# Reshaping a nanobody against enamine/imine deaminase

Our target is enamine/imine deaminase: MSQSNIQYPQDENTPTSHLPFSPCAVVGNLVFVSGQASVDASGKIIGDSFEGEFRRSIENLRAVLKTAGCDLQNIVQTRNYVRDDADLAEYNKLYAEYFQNPLPTRTTITNCLPSTIRYEVECIAVLPEAD

Our starting nanobody, numbered sequentially rather than by an antibody scheme: QVKLEESGGGSVQAGGSLRLSCAASGHTDDALIGGWFRQVPGKEREGVARIVTGSGVTWYADSVRDRFTISQDNAKNTVYLQMNSLKLEDTAIYYCTLILSNPRGRGSNLRVWGQGTQVTVSS

Structure prediction before any mutation:
């Protein structure tokens, strides 16, 4: 007898979107989280300084992780999208506020976002041990 | 500080039912997962059921699936375990647990344990 290995949790606290994707998927104890950007609860883009957009994106990432029962400390990999090369120094400074040793694995890609978004982040996490 | 208080344990004949409750007090805003473990003396503690506090998604150990149901009342900060069709092998000390977020911590979540409640199933 087995339980479903794949779940798509969500709740009212994660931003909604009209686009065709799930906020996250849980496969066994692995959590895959769609890219999160600076949006409000309705999915409306909220433009800001790089710092403002970074922090809002991370808080949205946290909201999605919590629907699966985890948070930033459970992340094993981040994939980061930074619109402008000029923001890379600030990106690394802010990133270090949210992620400490042992650090997640990381990819950073620049020049791959529309003009309306300065930062986007996706991740893979591992659920806290249940048993 | 978060504290957990279990109740509802006791003795029951095989095939019977019990309902365990776990009331959390203190700063529960960081709660991620509520759950139940059990331990038979001389054996390792094993997970029984868990529930994600935000989404309500559940998980069950194979040995209890379809017999036990975990649920929660977030307004009361309480997690429940409905145990039906109890078997002799369900006899154990049952522990409530709560996993709290520690987003700026180094490497691990905070886990809180209750003191345990005895469940005894007899023939």
């Amino acid at each position: 007898m087995s339980q479903s290995n794949i779940q798509y949790p969500q709740d009212e606290n994660t931003p909604t979107s009209h686009l065709p994707f799930s906020p996250c998927a849980v496969v066994g104890n692995l959590v895959f989280v769609s890219g999160q950007a600076s949006v409000d609860a309705s999915g409306k883009i909220i433009g800001d300084s790089f710092e403002g957009e970074f922090r809002r994106s991370i808080e949205n990432l946290r909201a999605v992780l919590k629907t699966a029962g985890c948070d930033l400390q459970n992340i094993v990999q981040t994939r980061n999208y930074v619109r402008d090369d000029a923001d890379l120094a600030e990106y690394n400074k802010l990133y270090a506020e949210y992620f400490q040793n042992p650090l997640p694995t990381r990819t950073t890609i620049t020049n791959c976002l529309p003009s309306t978004i300065r930062y986007e982040v996706e991740c893979i996490a591992v659920l806290p041990e249940a048993d | 500080q978060v504290k957990l208080e279990e109740s509802g344990g006791g003795s029951v004949q095989a095939g019977g039912s019990l309902r365990l409750s776990c009331a959390a007090s203190g700063h529960t805003d960081d709660a991620l997962i509520g759950g139940w473990f059990r331990q038979v003396p001389g054996k390792e503690r094993e997970g029984v059921a868990r529930i994600v506090t935000g989404s309500g998604v559940t998980w069950y150990a194979d040995s209890v699936r379809d017999r036990f149901t975990i649920s929660q009342d977030n307004a009361k900060n309480t997690v429940y375990l409905q145990m039906n069709s109890l078997k002799l092998e369900d006899t154990a000390i049952y522990y409530c647990t709560l996993i709290l977020s520690n987003p700026r911590g180094r490497g691990s979540n905070l886990r809180v344990w209750g003191q345990g409640t005895q469940v005894t199933v007899s023939s």

Every structure and outcome here is computed, with binding judged from modelled complexes rather than measured.

## 1. Position 109 in CDR3

We begin by changing the binder's asparagine 109 to isoleucine, and the design is predicted to bind worse. Asn109 hydrogen-bonds to the target's Asn74 and rests against Gln73 and Pro128. The new complex cannot be placed reliably, but isoleucine's side chain cannot hydrogen-bond, so it probably suits this polar patch poorly. We keep the starting design as our baseline.

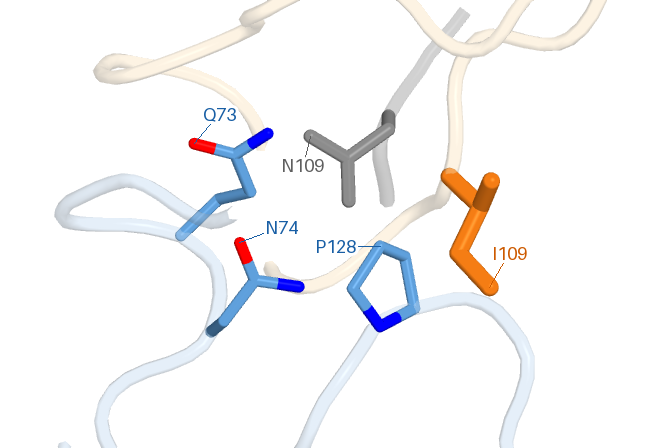
Asparagine 109 (old side chain, gray) to isoleucine (new, orange), with target residues Gln73, Asn74 and Pro128 in blue. Each close-up shows one of several predicted models, with close polar atoms joined by dashes; the text follows the consensus of the predictions, so the two can differ.

## 2. Position 109 again

Now take asparagine 109 to aspartate. Predicted affinity is about the same, so the baseline stays. Asp109 keeps the hydrogen bond to the target's Asn74, adds another to Gln73 and still touches Pro128. A short side chain that accepts hydrogen bonds seems to be what counts, charged or not.

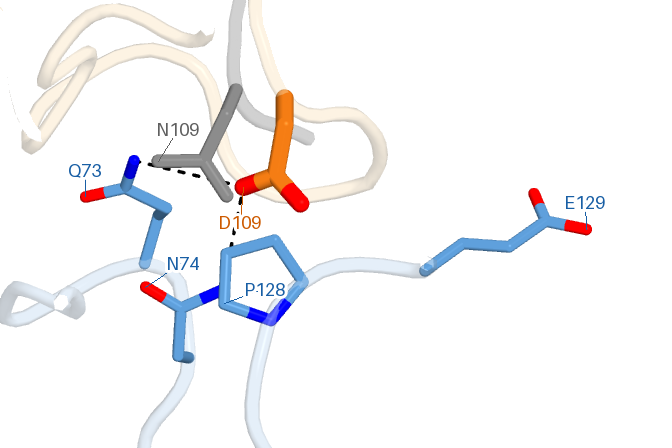
Asparagine 109 to aspartate, beside target Gln73, Asn74 and Pro128.

## 3. Positions 52 and 107

Next come valine 52 to tyrosine and glycine 107 to phenylalanine. The modelled interaction gets much weaker. In the baseline, Val52 in CDR2 sits against the target's Ala68 and Gly69, while Gly107 in CDR3 grazes Gln73 and Pro102. Either ring could crowd the interface, but with both added and no trustworthy structure, we cannot say which.

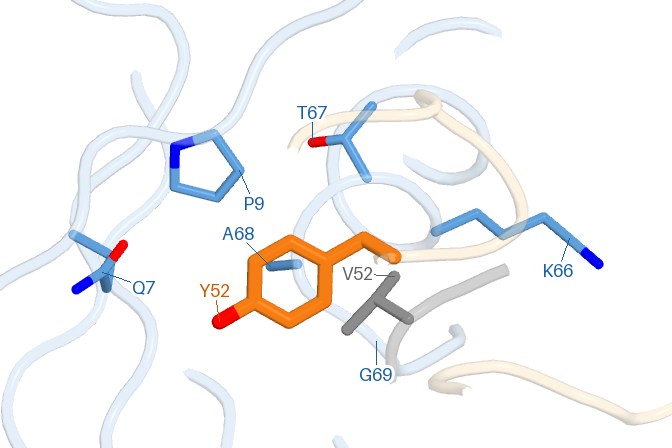
Valine 52 to tyrosine, near target Thr67, Ala68 and Gly69.

## 4. Position 101 in CDR3

With serine 101 to alanine, predicted affinity falls. Ser101 lies against the target's Asp71 and hydrogen-bonds to it. The alanine model is too uncertain to read, but this replacement removes only a hydroxyl, so that hydrogen bond probably matters.

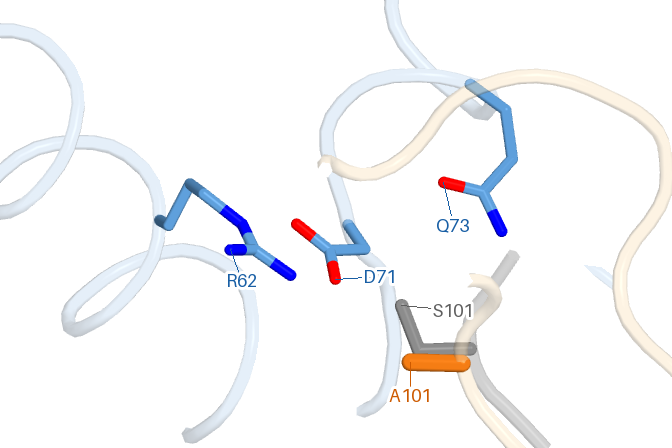
Serine 101 to alanine, with target Arg62, Asp71 and Gln73.

## 5. Positions 32 and 50

Here we pair leucine 32 to isoleucine with arginine 50 to asparagine, and the design is predicted to bind far worse. Leu32 in CDR1 covers the target's Gly69 and Cys70, and Arg50 in CDR2 reaches Ala130. Isoleucine branches closer to the backbone and asparagine is shorter, so either fit might suffer. No dependable binding arrangement emerges to tell us.

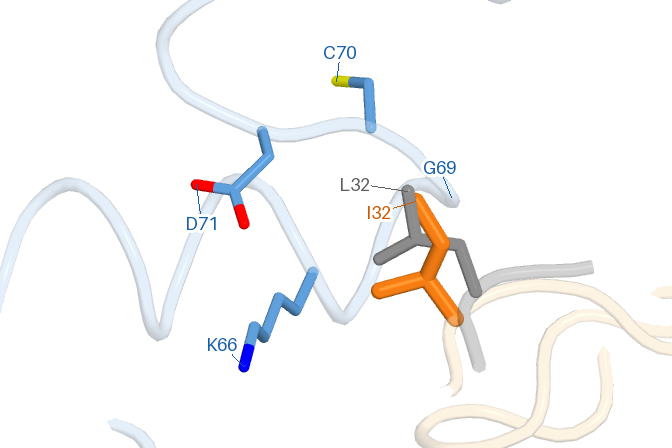
Leucine 32 to isoleucine, beside target Gly69, Cys70 and Asp71.

## 6. Positions 50 and 58

Try arginine 50 to asparagine with threonine 58 to leucine. Predicted affinity drops sharply, and the model again leaves the binder's placement uncertain. Baseline Thr58 only brushes the target's Gln7. Suspicion falls on shortening Arg50, with its reach to Ala130, since both pairs share that replacement, but we never see it alone.

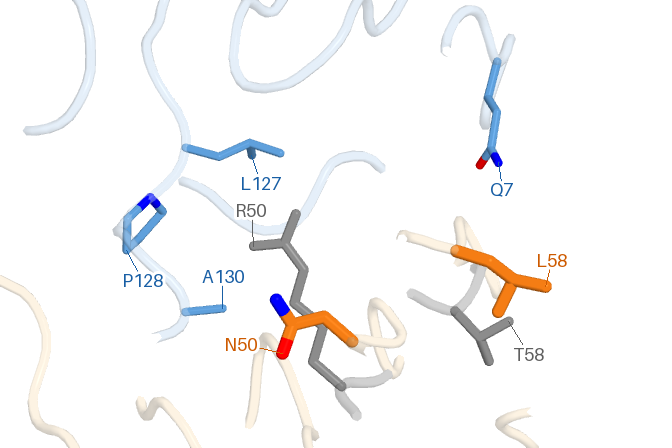
Arginine 50 to asparagine and threonine 58 to leucine, with target Gln7, Leu127, Pro128 and Ala130.

## 7. Position 111 in CDR3

Change arginine 111 to isoleucine, and the modelled interaction gets much stronger. This is our new baseline. Arg111 hydrogen-bonds to the backbone of Glu129, in the target's C-terminal tail. Ile111 gives that up and nestles against Ala130. The binder's Thr97 now meets Ala130 too, and its Ile99 gains contact with Glu129 and Ala130. A compact hydrophobic side chain apparently lets the tail settle against the binder, even though that tail is acidic.

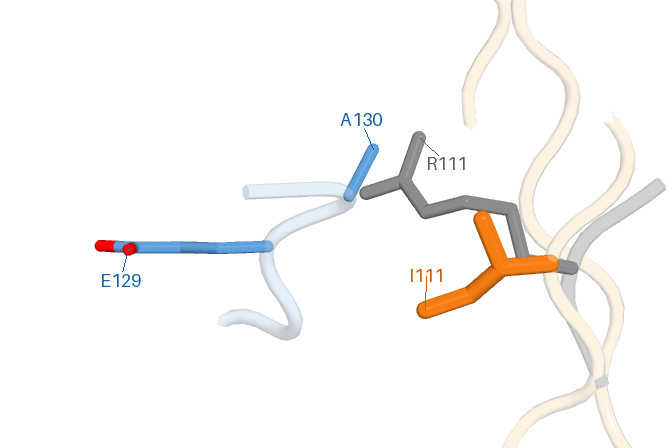
Arginine 111 to isoleucine, beside target Glu129 and Ala130.

## 8. Positions 59 and 103

We now combine tryptophan 59 to phenylalanine with proline 103 to glutamate. The design is predicted to bind better and becomes the baseline. In CDR2, Trp59 has no consistent partner, whereas Phe59 lies against the target's Val26 and Leu127, a natural hydrophobic match.

Neither residue at 103 holds a steady contact, but removing proline may free CDR3. The binder's Arg104 gains a salt bridge to the target's Glu59, while also approaching the positive Arg62, and the backbone of binder Gly107 bonds to target Gln73. Binder Trp113 loses touch with target Asp131. The credit belongs to the pair.

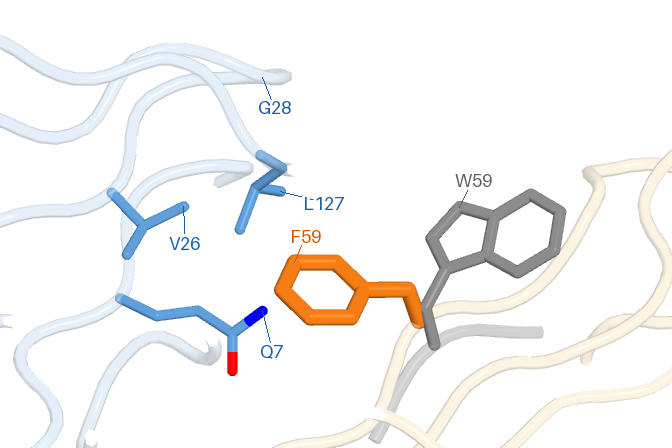
Tryptophan 59 to phenylalanine, near target Val26 and Leu127.

## 9. Position 106 in CDR3

What about arginine 106 to histidine? Predicted affinity falls. In this baseline, Arg106 leans on the target's Tyr98. His106 instead hydrogen-bonds to the backbone of Glu97 and Tyr98 and touches Gln100. Meanwhile, the binder's Arg104 salt bridge and Gly107 backbone bond disappear, so local gains may be outweighed by changes along the loop.

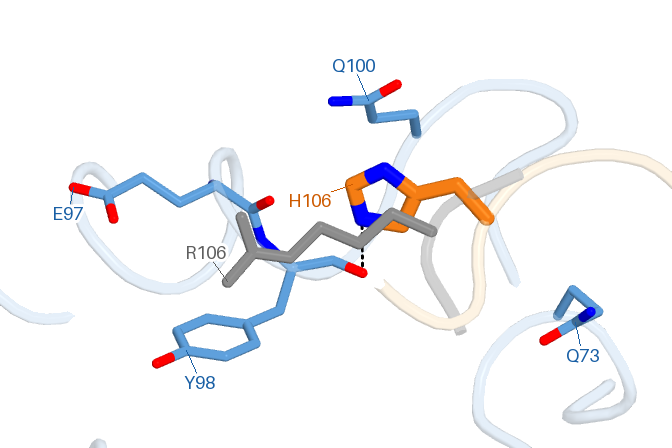
Arginine 106 to histidine, with target Glu97, Tyr98 and Gln100.

## 10. Positions 101 and 109

This design carries serine 101 to histidine and asparagine 109 to tyrosine. It is predicted to bind much worse. Baseline Ser101 hydrogen-bonds to the target's Asp71 and Gln73, and Asn109 to Asn74. We get no credible structure and cannot separate the replacements, but rings are plausibly too bulky for these close polar contacts.

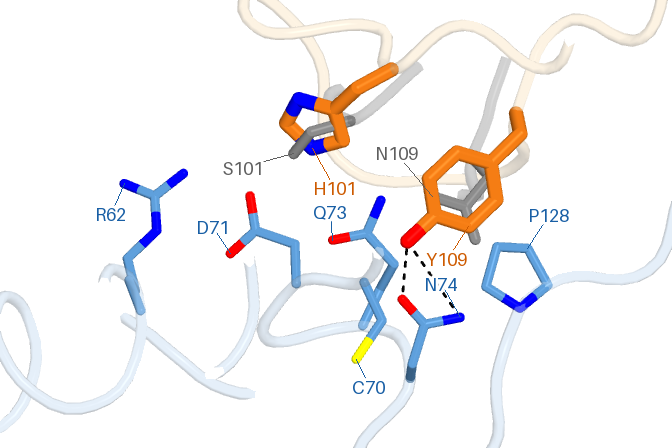
Serine 101 to histidine and asparagine 109 to tyrosine, around target Asp71, Gln73 and Asn74.

## 11. Positions 59 and 108

With phenylalanine 59 to leucine and serine 108 to valine, the modelled interaction gets weaker. Leu59 fails to hold the target's Val26 and Leu127, and neighbouring Thr58 loses its backbone bond to target Gln7. Position 108 only skims target Gln73 either way. That points toward 59, without isolating it: phenylalanine may fit where leucine is too small and tryptophan too large.

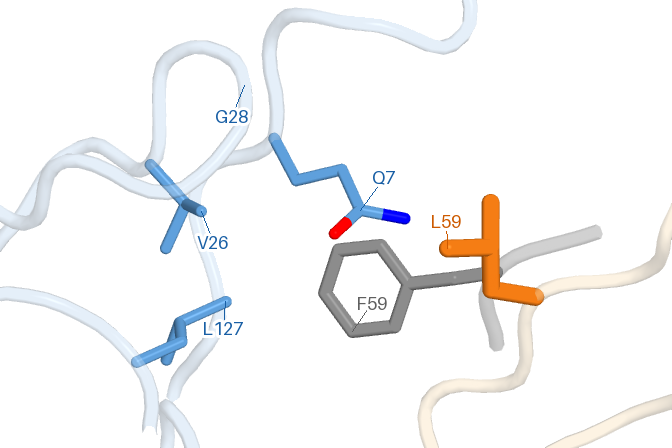
Phenylalanine 59 to leucine, near target Gln7, Val26 and Leu127.

## 12. Back to position 106

Arginine 106 to lysine leaves predicted affinity essentially unchanged, and we keep the baseline. Contact with the target's Tyr98 gives way to a hydrogen bond with the backbone of Glu97. It looks like an even trade between long, flexible side chains.

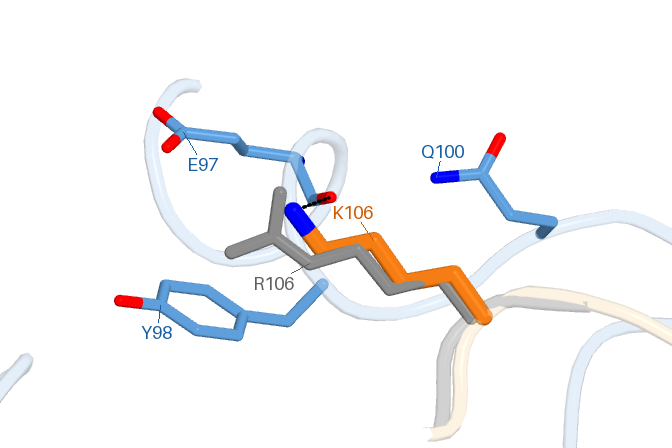
Arginine 106 to lysine, with target Glu97, Tyr98 and Gln100.

## 13. Positions 54 and 106

Now we make glycine 54 to arginine together with arginine 106 to asparagine. Predicted affinity rises, and both replacements enter the baseline. Gly54 in CDR2 hardly reaches the target's Asp11. Arg54 forms a salt bridge with it and lies along Asn13 and Lys66, despite sharing that lysine's charge.

Asn106 leaves the target's Tyr98 and only grazes Gln73 and Gln100. The binder's Arg104 salt bridge and Gly107 bond go, but the backbones of its Asn102 and Glu103 now bond to target Arg62, and its Val57 meets target Gln7. The Asp11 salt bridge is an attractive explanation, though either replacement could contribute.

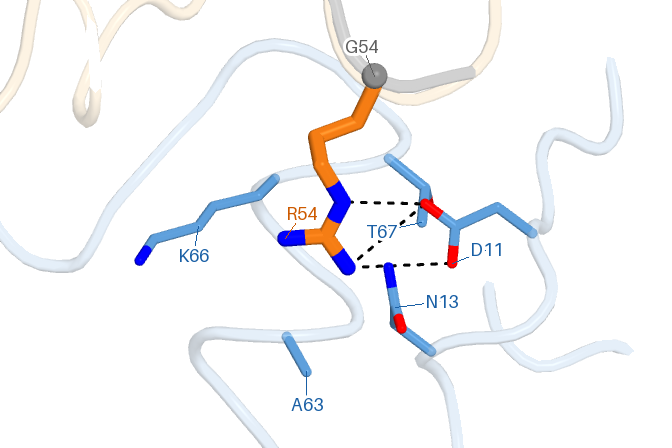
Glycine 54 to arginine, with target Asp11, Asn13 and Lys66.

## 14. Position 107 in CDR3

Take glycine 107 to arginine, and the design is predicted to bind worse. Both residues make only glancing contact with the target's Gln73, yet binder Asn102 loses its backbone bond to target Arg62. Glycine may permit a loop shape that larger residues disturb, which would also fit the earlier phenylalanine design.

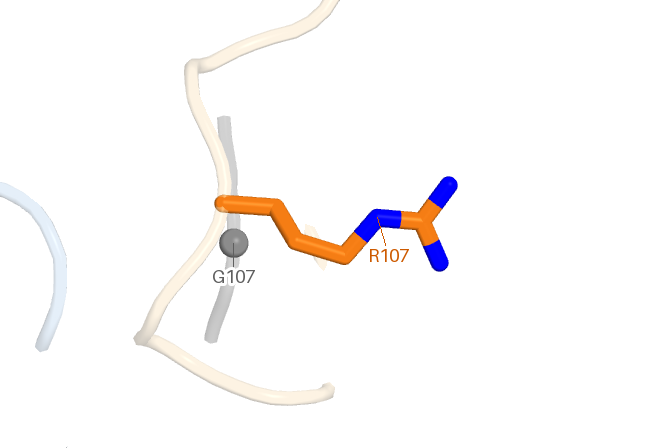
Close-up of glycine 107 to arginine, with no target residue near enough to draw.

## 15. Position 106 once more

For asparagine 106 to glutamine, the modelled interaction holds about level, so asparagine stays. The longer Gln106 reaches the backbone of the target's Glu97 and settles against Gln100. As with lysine and histidine, a hydrogen bond to that backbone brings no predicted gain.

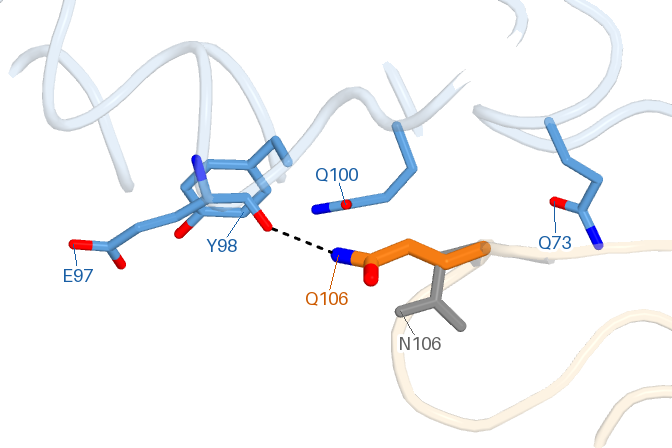
Asparagine 106 to glutamine, near target Gln73, Glu97 and Gln100.

## 16. Positions 52 and 105

Consider valine 52 to serine with glycine 105 to threonine. Predicted affinity falls steeply. Ser52 trades valine's packing on the target's Ala68 and Gly69 for a hydrogen bond to the Ala68 backbone. Thr105 loses glycine's backbone-to-backbone bond with target Gln73 and merely brushes Gln100. The binder's contacts from Arg54 to Asp11, Phe59 to Leu127 and Asn102 to Arg62 also vanish. Both loops seem disturbed, and we cannot divide the blame.

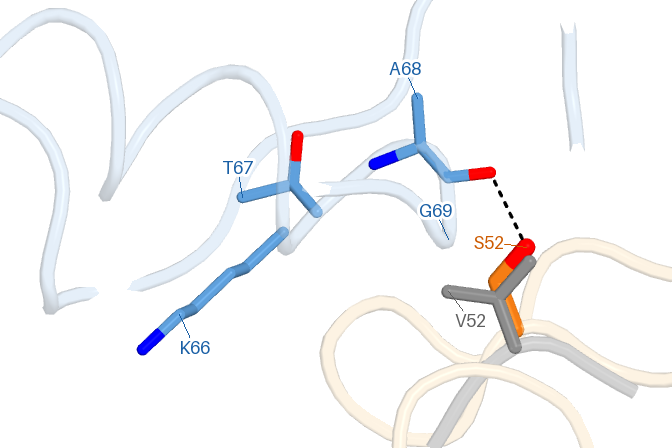
Valine 52 to serine, beside target Thr67, Ala68 and Gly69.

## 17. Returning to position 101

When we change serine 101 to proline, the modelled interaction gets far weaker. Serine's hydrogen bonds to the target's Asp71 and Gln73 dwindle to faint contact, and binder Asn102 loses its bond to target Arg62. Like alanine, proline lacks the hydroxyl, and its rigid ring probably distorts the loop as well.

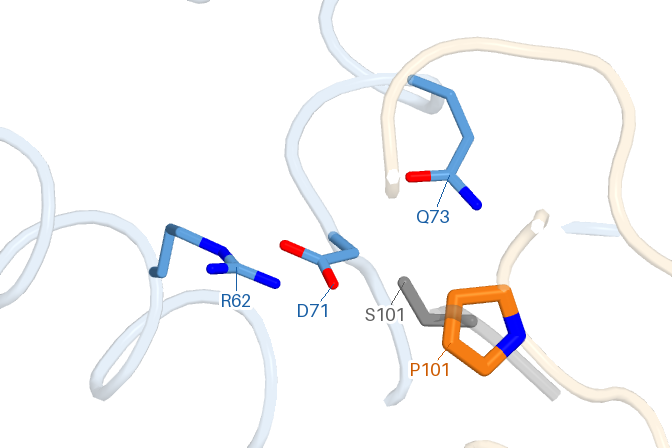
Serine 101 to proline, with target Arg62, Asp71 and Gln73.

## What this target wants

The best design overall is design 13. It carries Arg54, Phe59, Glu103, Asn106 and Ile111, has a confidently modelled interface, and is predicted to bind far better than the start.

Here is its sequence: QVKLEESGGGSVQAGGSLRLSCAASGHTDDALIGGWFRQVPGKEREGVARIVTRSGVTFYADSVRDRFTISQDNAKNTVYLQMNSLKLEDTAIYYCTLILSNERGNGSNLIVWGQGTQVTVSS

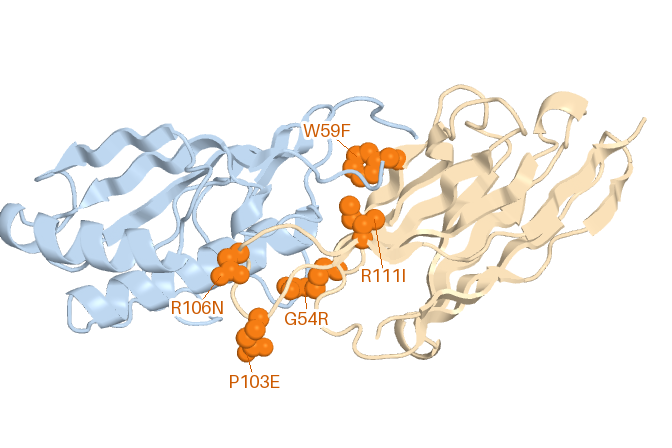
The final complex, with the target pale blue, the binder pale orange and side chains that differ from the start as orange spheres.

The predictions favor compact hydrophobic packing against the target's tail, from Pro128 to Ala130, supplied by the binder's Ile99 and Ile111. Against the target's Asp71, Gln73 and Asn74, they favor small hydrogen-bonding side chains: serine at binder position 101, and asparagine or aspartate at 109.

With less certainty, because these replacements come in pairs, they favor phenylalanine at 59 for the target's Val26 and Leu127, and arginine at 54 for its Asp11. On similarly paired evidence, they favor keeping the binder's Leu32 and Val52 around target Gly69, and leaving binder Arg50 and Gly105 alone. Position 106 accepts several flexible polar residues, though histidine fares worse.

What the predictions discourage is removing the polar groups at 101 and 109, adding bulk at Gly107, or gaining a local hydrogen bond while losing contacts elsewhere along the loop.